The starting design is a 113-residue nanobody directed at AmmeMemoRadiSam system protein B from Thermococci, possibly a single domain of that protein. All structures and binding effects here are computational predictions, with no experimental measurement behind them.

Target sequence: MVIASTDMMHYGYAYGYMPFRARGDDLLGRIREWDFRVIQKILEFDYKGMFDEIRKMDHTMCGPGGVATAIVFSRLSGAVEAEVLHYTTSFEVSRSTDAIVGYVSIVMRKA

Starting nanobody: QVQLQESGGGLVQAGGSLRLSCAASGNIRSFNYMGWYRQAPGKEREFVAAIYSIGFPYYADSVKGRFTISRDNAKNTVYLQMNSLKPEDTAVYYCASGGTRYWGQGTQVTVSS

Structure prediction before any mutation:
Amino acid sequence: MVIASTDMMHYGYAYGYMPFRARGDDLLGRIREWDFRVIQKILEFDYKGMFDEIRKMDHTMCGPGGVATAIVFSRLSGAVEAEVLHYTTSFEVSRSTDAIVGYVSIVMRKA
Amino acid sequence: QVQLQESGGGLVQAGGSLRLSCAASGNIRSFNYMGWYRQAPGKEREFVAAIYSIGFPYYADSVKGRFTISRDNAKNTVYLQMNSLKPEDTAVYYCASGGTRYWGQGTQVTVSS
Repeated sequence: MVIASTDMMHYGYAYGYMPFRARGDDLLGRIREWDFRVIQKILEFDYKGMFDEIRKMDHTMCGPGGVATAIVFSRLSGAVEAEVLHYTTSFEVSRSTDAIVGYVSIVMRKA
Repeated sequence: QVQLQESGGGLVQAGGSLRLSCAASGNIRSFNYMGWYRQAPGKEREFVAAIYSIGFPYYADSVKGRFTISRDNAKNTVYLQMNSLKPEDTAVYYCASGGTRYWGQGTQVTVSS
């Protein structure tokens, strides 16, 4: 069993990254959708597709090389299933929309 | 083992609607995501929609706003409501689980102009 956790999108003026604008709850939903473009590739064990999405989106995910290593290591260790354990944003604590960071934990395991 | 069975495919005119079902049986974990993929003749399989154990749905851009994925955990069944269908949606639709570990046999959706 391999668990990968990483910071995803870094949204807002503080980060110089606002690929879209939205208000309130719609903003958090848009951020989650943006992150899940990348997360879906990870769940498919598709690290090349993950890098392709990151490049296309100019995504601000932390440590994509480390996540790619986790994917490869998990596959070599016999992993065949992947699932999101948890997804949240810094908004849950800070309540600020000026700087929002997404966070994900993913499990990769044998059947 | 996990077995996935799709149903609900068929022939429909453009602008119409279909609802696909995917029933899961066997040793399936409730936190695994379930999703739909499709494959048109001569094309690669492409992602359509997923619903994750955390309750969040996610859609490919080509279907967002027209398709809705939902889940009945008591029945281990996932549904794909397809509205405003276009000829370009014509494909065999496959249900998947366990990150893509398990696949159904597919159900044909044909959208006529």

Residues are numbered sequentially along each chain, without an antibody numbering scheme. The nanobody lies across a target helix and the neighbouring strands. Its Y33 (CDR1), Y37 (framework) and Y52 (CDR2) hydrogen-bond to target Q40, and Y37 also bonds to target E44. Binder F47, F56 and Y58 rest along the same helix, where K64 forms a salt bridge with target E33. On the strand side, binder S53 hydrogen-bonds to target E83, while R29, I54 and R101 lean on target R109, V84 and V80, respectively.

Each round makes substitutions in the incumbent, the best nanobody so far, and is judged against it.

## Round 1

Q: Is complex formation predicted to be favoured or disfavoured by N32D with R101L?

A: Strongly disfavoured. In the incumbent, N32 of CDR1 grazes target E83 and R109, and R101 of CDR3 rests against target V80. The variant cannot be placed reliably on the target. An aspartate near E83 might be repelled, but neither substitution is tested alone, so the cause stays open.

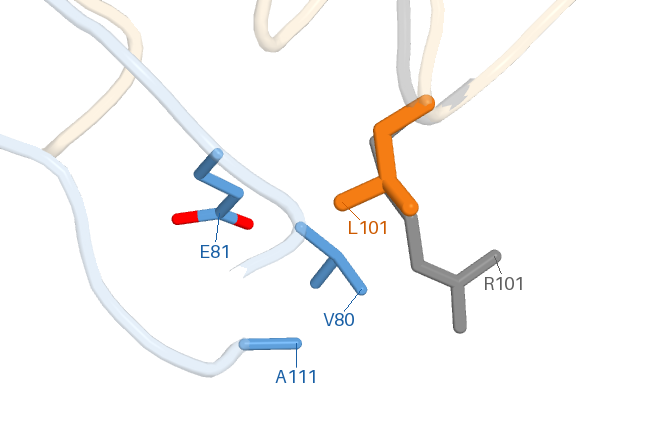
R101L laid onto the earlier pose near target V80, E81 and A111, with the old side chain gray, the new one orange and target residues blue. Only one of the repeated predictions is pictured each time, with dashes for its possible hydrogen bonds; the description keeps to bonds found in a majority of the models.

## Round 2

Q: Does S53H do anything to predicted binding at all?

A: Yes, it weakens it greatly. S53 in CDR2 hydrogen-bonds to target E83, and with histidine no dependable binding arrangement emerges. The ring may be too bulky for a place that accommodates a small hydroxyl.

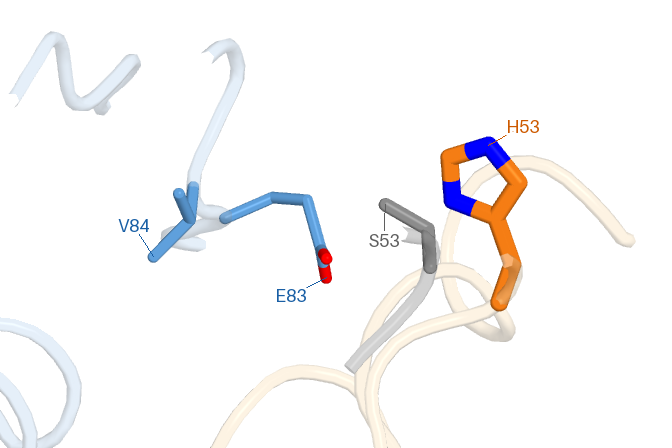
S53H laid onto the earlier pose beside target E83 and V84.

## Round 3

Q: Is the G99Q variant expected to bind less or more avidly than the incumbent?

A: Far less avidly. G99 in CDR3 only brushes target L43, E44 and A82, and the glutamine variant has no trustworthy placement. Glycine may matter because it lets the loop approach closely, or because it permits a backbone shape that other residues resist.

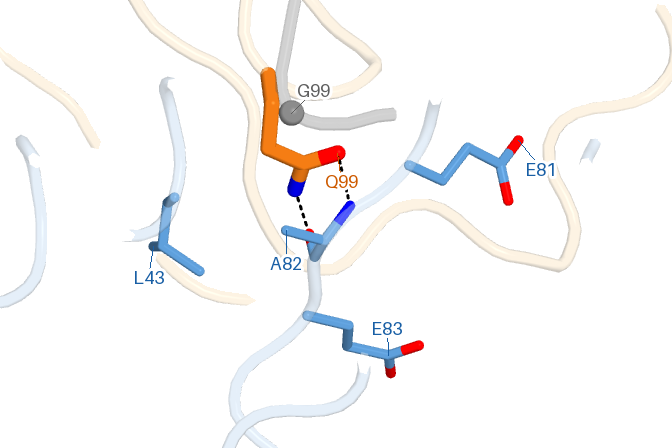
G99Q with target L43, E81, A82 and E83.

## Round 4

Q: Does G99Y favour or disfavour the modelled complex?

A: It disfavours it heavily. Glycine's light contact with target L43, E44 and A82 gives way to an uncertain pose. An aromatic ring could in principle cover a leucine, but there is probably too little room here.

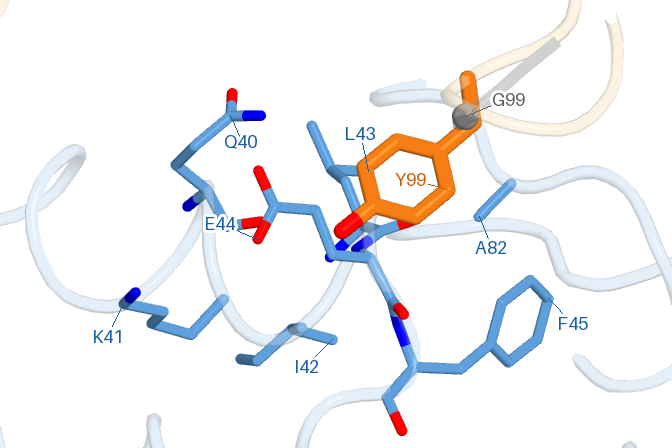
G99Y laid onto the earlier pose near target Q40, L43, E44, F45 and A82.

## Round 5

Q: Do F31Q and G99L together have any effect on computed binding?

A: Yes, they weaken it sharply. F31 in CDR1 has no lasting contact with the target, G99 skims target L43, E44 and A82, and the double variant finds no convincing fit. The earlier rounds make G99L the likelier culprit, although F31Q may contribute.

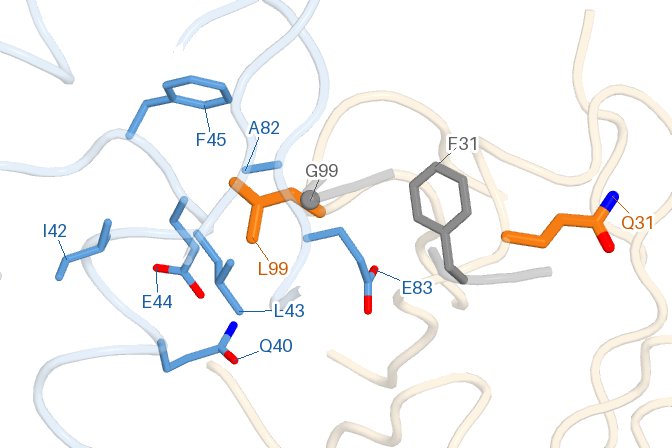
G99L and F31Q laid onto the earlier pose near target L43, E44, A82 and E83.

## Round 6

Q: Should the I54H variant bind less or more avidly, according to the prediction?

A: Much less avidly. I54 in CDR2 makes a nonpolar contact with target V84, whereas the histidine variant cannot be positioned with confidence. A flat, polar ring is plausibly a poorer partner for valine than a branched hydrocarbon is.

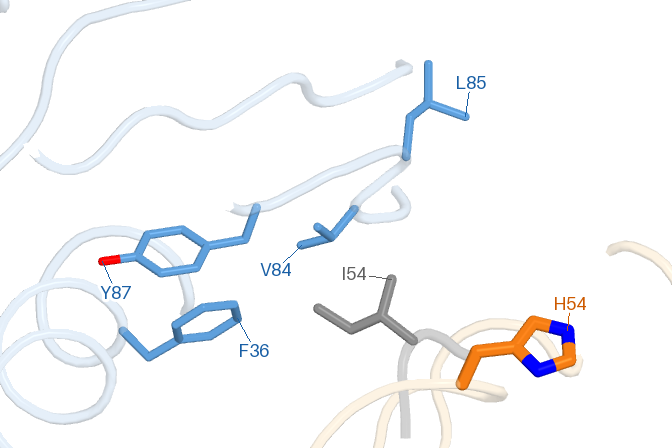
I54H laid onto the earlier pose among target F36, V84, L85 and Y87.

## Round 7

Q: Is predicted complex formation favoured or disfavoured by Y102R?

A: Neither; it is about the same, and the incumbent stays. Y102 in CDR3 lightly touches target E81 and A111, while arginine grazes only A111. Elsewhere, binder R29 gains a salt bridge with target E81, but binder R101 comes near the similarly charged target R75. The attraction and repulsion may cancel.

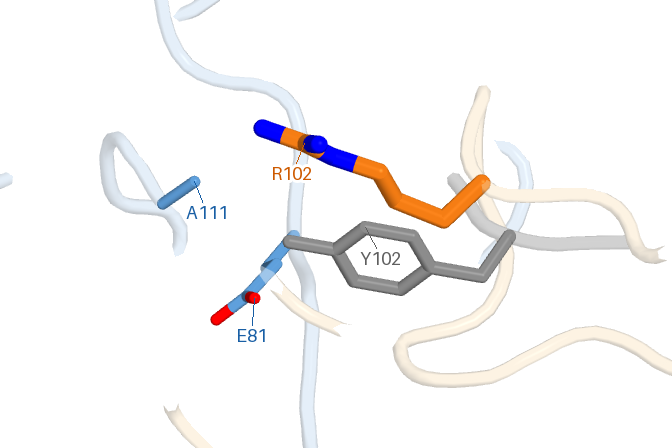
Y102R beside target E81 and A111.

## Round 8

Q: Does S53E make any difference to modelled binding?

A: Yes, it weakens it severely. Serine's hydrogen bond to target E83 is replaced by no reliable pose. Glutamate would bring a negative charge beside another and, like histidine, is considerably larger than serine, so both charge and size may count against it.

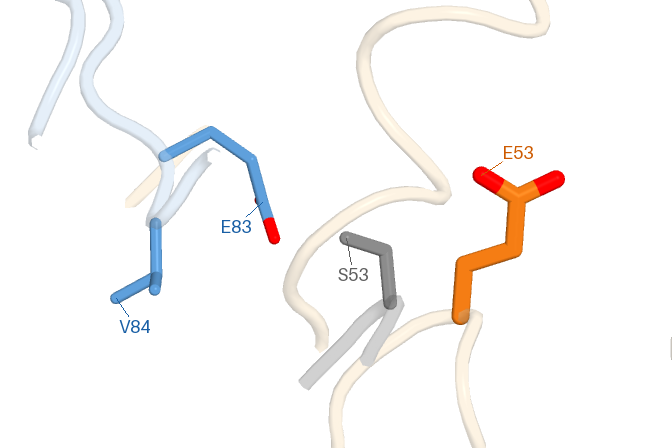
S53E laid onto the earlier pose next to target E83 and V84.

## Round 9

Q: With F31S and Y58L, is the nanobody predicted to bind less or more avidly?

A: More avidly, and this variant becomes the incumbent. Where F31 had no consistent partner, S31 hydrogen-bonds to target E83. In CDR2, L58 covers target F36, R37 and Q40 just as tyrosine did, although binder Y52 loses touch with target L43. The new hydrogen bond is an appealing explanation, but the two substitutions arrive together and neither can take sole credit.

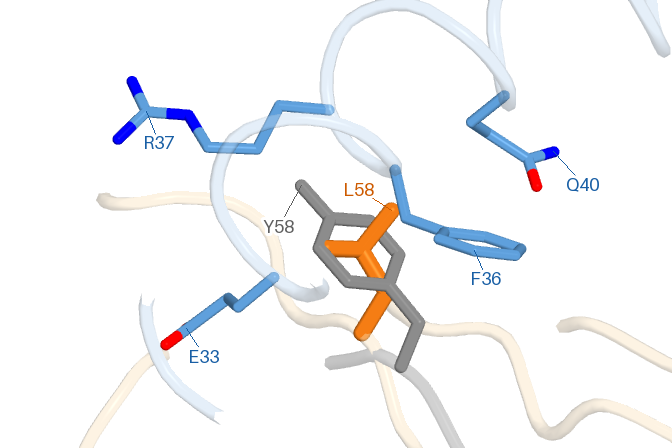
Y58L against target E33, F36, R37 and Q40.

## Round 10

Q: Does Y52N favour or disfavour formation of the computed complex?

A: It strongly disfavours it. Y52 in CDR2 lies against target F36 and hydrogen-bonds to target Q40; with asparagine, the pose becomes doubtful. Asparagine can form hydrogen bonds too, but it probably lacks the reach and ring surface to serve both partners.

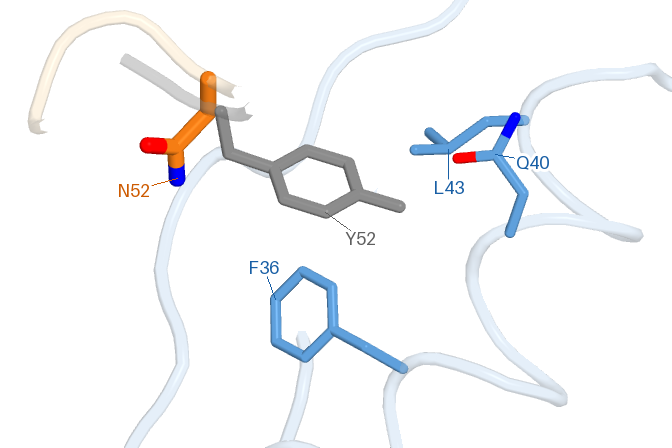
Y52N laid onto the earlier pose by target F36, Q40 and L43.

## Round 11

Q: Is R101H expected to do anything to binding?

A: Yes, it strengthens it, and the substitution is carried forward. In the incumbent, R101 touches target V80 and A111. Histidine keeps the V80 contact, and binder Y52 regains target L43. These small shifts do not clearly explain the gain. Shedding a positive charge in the neighbourhood of target R75 may help.

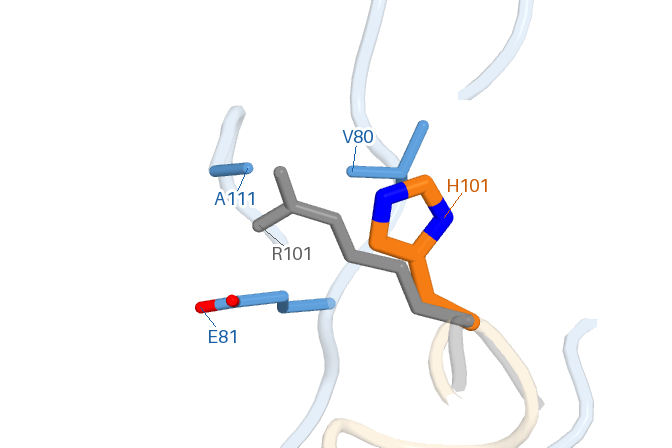
R101H near target V80, E81 and A111.

## Round 12

Q: Does the variant carrying S31L and Y33E bind less or more avidly in the model?

A: Far less avidly. In CDR1, S31 hydrogen-bonds to target E83, while Y33 bonds to target Q40 and rests against Q40 and L43. The variant has no credible placement. Leucine lacks serine's hydroxyl, and glutamate trades an aromatic ring for a charge near acidic target residues. Either could be responsible.

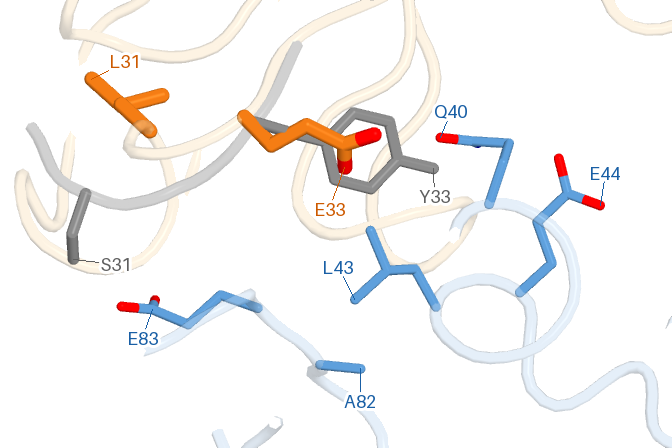
Y33E and S31L laid onto the earlier pose near target Q40, L43, E44 and E83.

## Round 13

Q: Is complex formation predicted to be favoured or disfavoured by G99D?

A: Heavily disfavoured. G99 now just brushes target L43 and A82, and aspartate leaves the pose unresolved. Nearby target acids may repel it, but uncharged replacements also fare badly, which points to space or backbone shape as the shared problem.

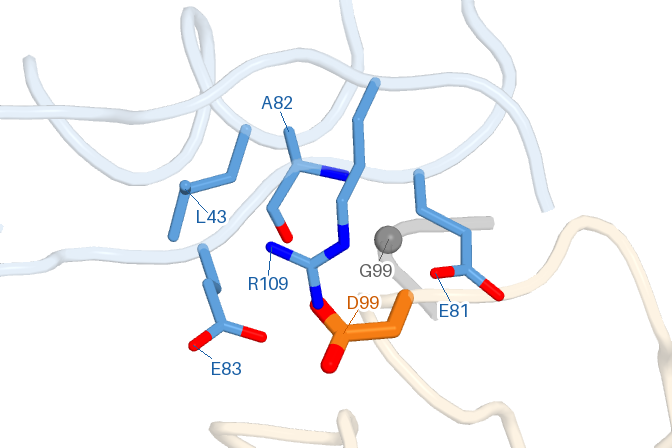
G99D laid onto the earlier pose near target L43, E81, A82, E83 and R109.

## Round 14

Q: Does Y102Q change predicted binding at all?

A: Yes, it weakens it greatly. In this incumbent, Y102 both hydrogen-bonds to target E81 and lies against it, and the glutamine variant has no dependable fit. Arginine was tolerated in an earlier design, where tyrosine hardly touched E81. The position may have become more important since, or glutamine may simply be a poorer stand-in.

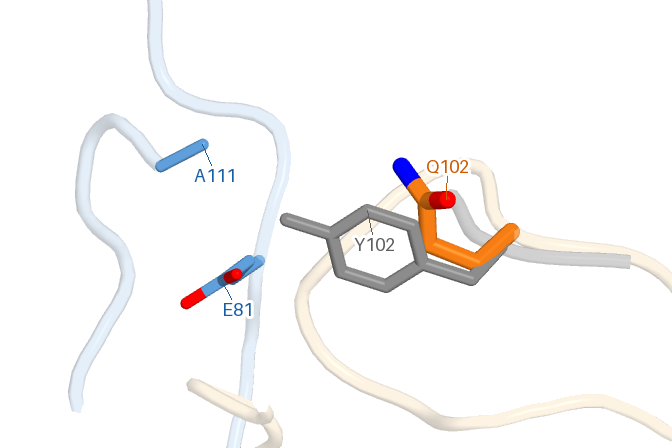
Y102Q laid onto the earlier pose beside target E81 and A111.

## Round 15

Q: Is the T100I variant computed to bind less or more avidly than the incumbent?

A: More avidly, so it takes over as incumbent. T100 in CDR3 contacts only target E44. Isoleucine keeps that contact, extends to target F45, R75 and V80, and forms a backbone-to-backbone hydrogen bond with V80. It retains threonine's branched shape while adding nonpolar surface, which probably fills this patch better and settles the loop against the strand.

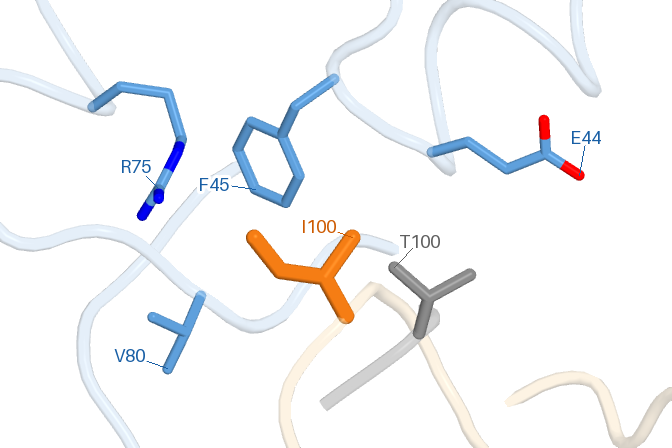
T100I among target E44, F45, R75 and V80.

## Round 16

Q: Do S53G and F56Y favour or disfavour the modelled complex?

A: They disfavour it, and the incumbent stays. S53 no longer has a persistent target contact, and glycine makes none either. F56 in CDR2 lies against target R32 and F36, but tyrosine keeps only R32. Binder G99 gains a backbone hydrogen bond with target A82, while binder R29 loses both its salt bridge to target E81 and its contact with target R109. The lost contacts may outweigh the new bond, though the two substitutions cannot be separated.

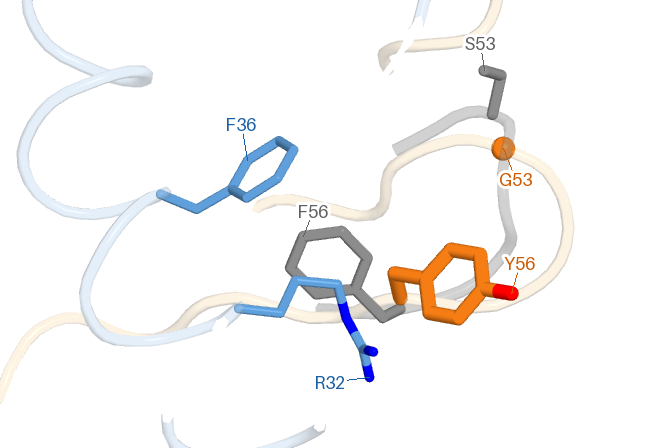
F56Y and S53G with target R32 and F36.

## Round 17

Q: Does H101M do anything to expected binding?

A: Not really; it is about neutral and is not kept. H101 now touches target V80 and A111, and methionine does the same. This suggests that the position needs a largely uncharged side chain covering those nonpolar residues, with no special requirement for a ring.

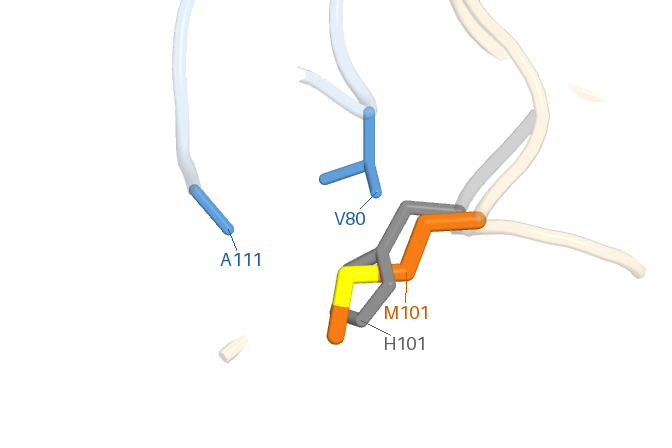
H101M against target V80 and A111.

## Round 18

Q: Is the P57L variant predicted to bind less or more avidly?

A: About equally avidly, so the incumbent remains. Neither proline nor leucine at this CDR2 position keeps any regular contact with the target, and the loop apparently manages without proline's rigidity.

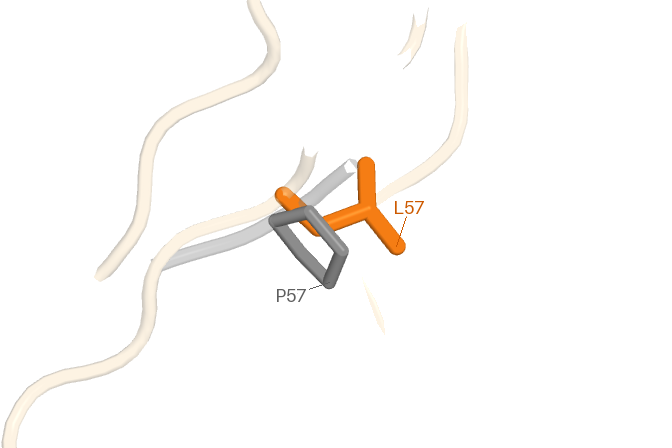
P57L, with no target residue close enough to be drawn.

## What the target wants

The best design is the one from round 15, carrying F31S, Y58L, T100I and R101H. It is predicted to bind far better than the starting nanobody, with moderate confidence in the modelled interface.

Final nanobody: QVQLQESGGGLVQAGGSLRLSCAASGNIRSSNYMGWYRQAPGKEREFVAAIYSIGFPLYADSVKGRFTISRDNAKNTVYLQMNSLKPEDTAVYYCASGGIHYWGQGTQVTVSS

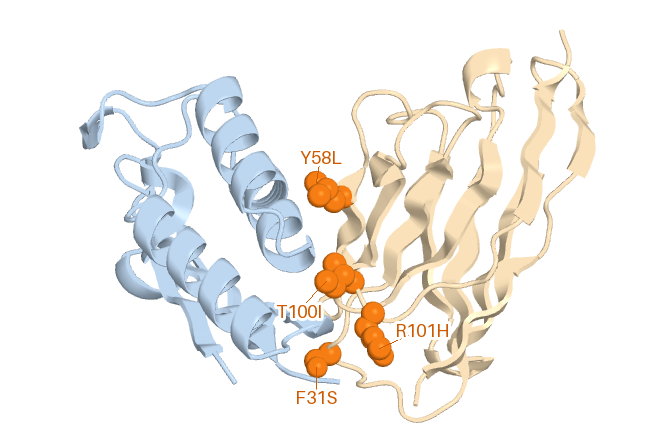
The whole final complex, with the target pale blue, the binder pale orange and the side chains that differ from the start as orange spheres.

Along the target's helix, the predictions favour large side chains that combine surface contact with hydrogen bonding. Binder Y33, Y37 and Y52 converge on target Q40, with F47 alongside. Binder F56 and L58 cover target F36, and K64 pairs with target E33.

Along the strands, they favour a close approach by CDR3. Glycine at 99 probably allows this, while the backbones of binder G98 and I100 hydrogen-bond to target A82 and V80. Position 100 suits a branched nonpolar residue reaching target F45 and V80, and position 101 does as well with methionine as with histidine. The target's acids are met by hydrogen-bond donors and positive charge: binder S31 at E83, and Y102 and R29 at E81.

The predictions argue against adding a side chain at binder position 99, enlarging S53, or putting histidine at 54, asparagine at 52 or glutamine at 102. New negative charge near target E44, E81 and E83 also looks unfavourable, although charge is never isolated as the cause.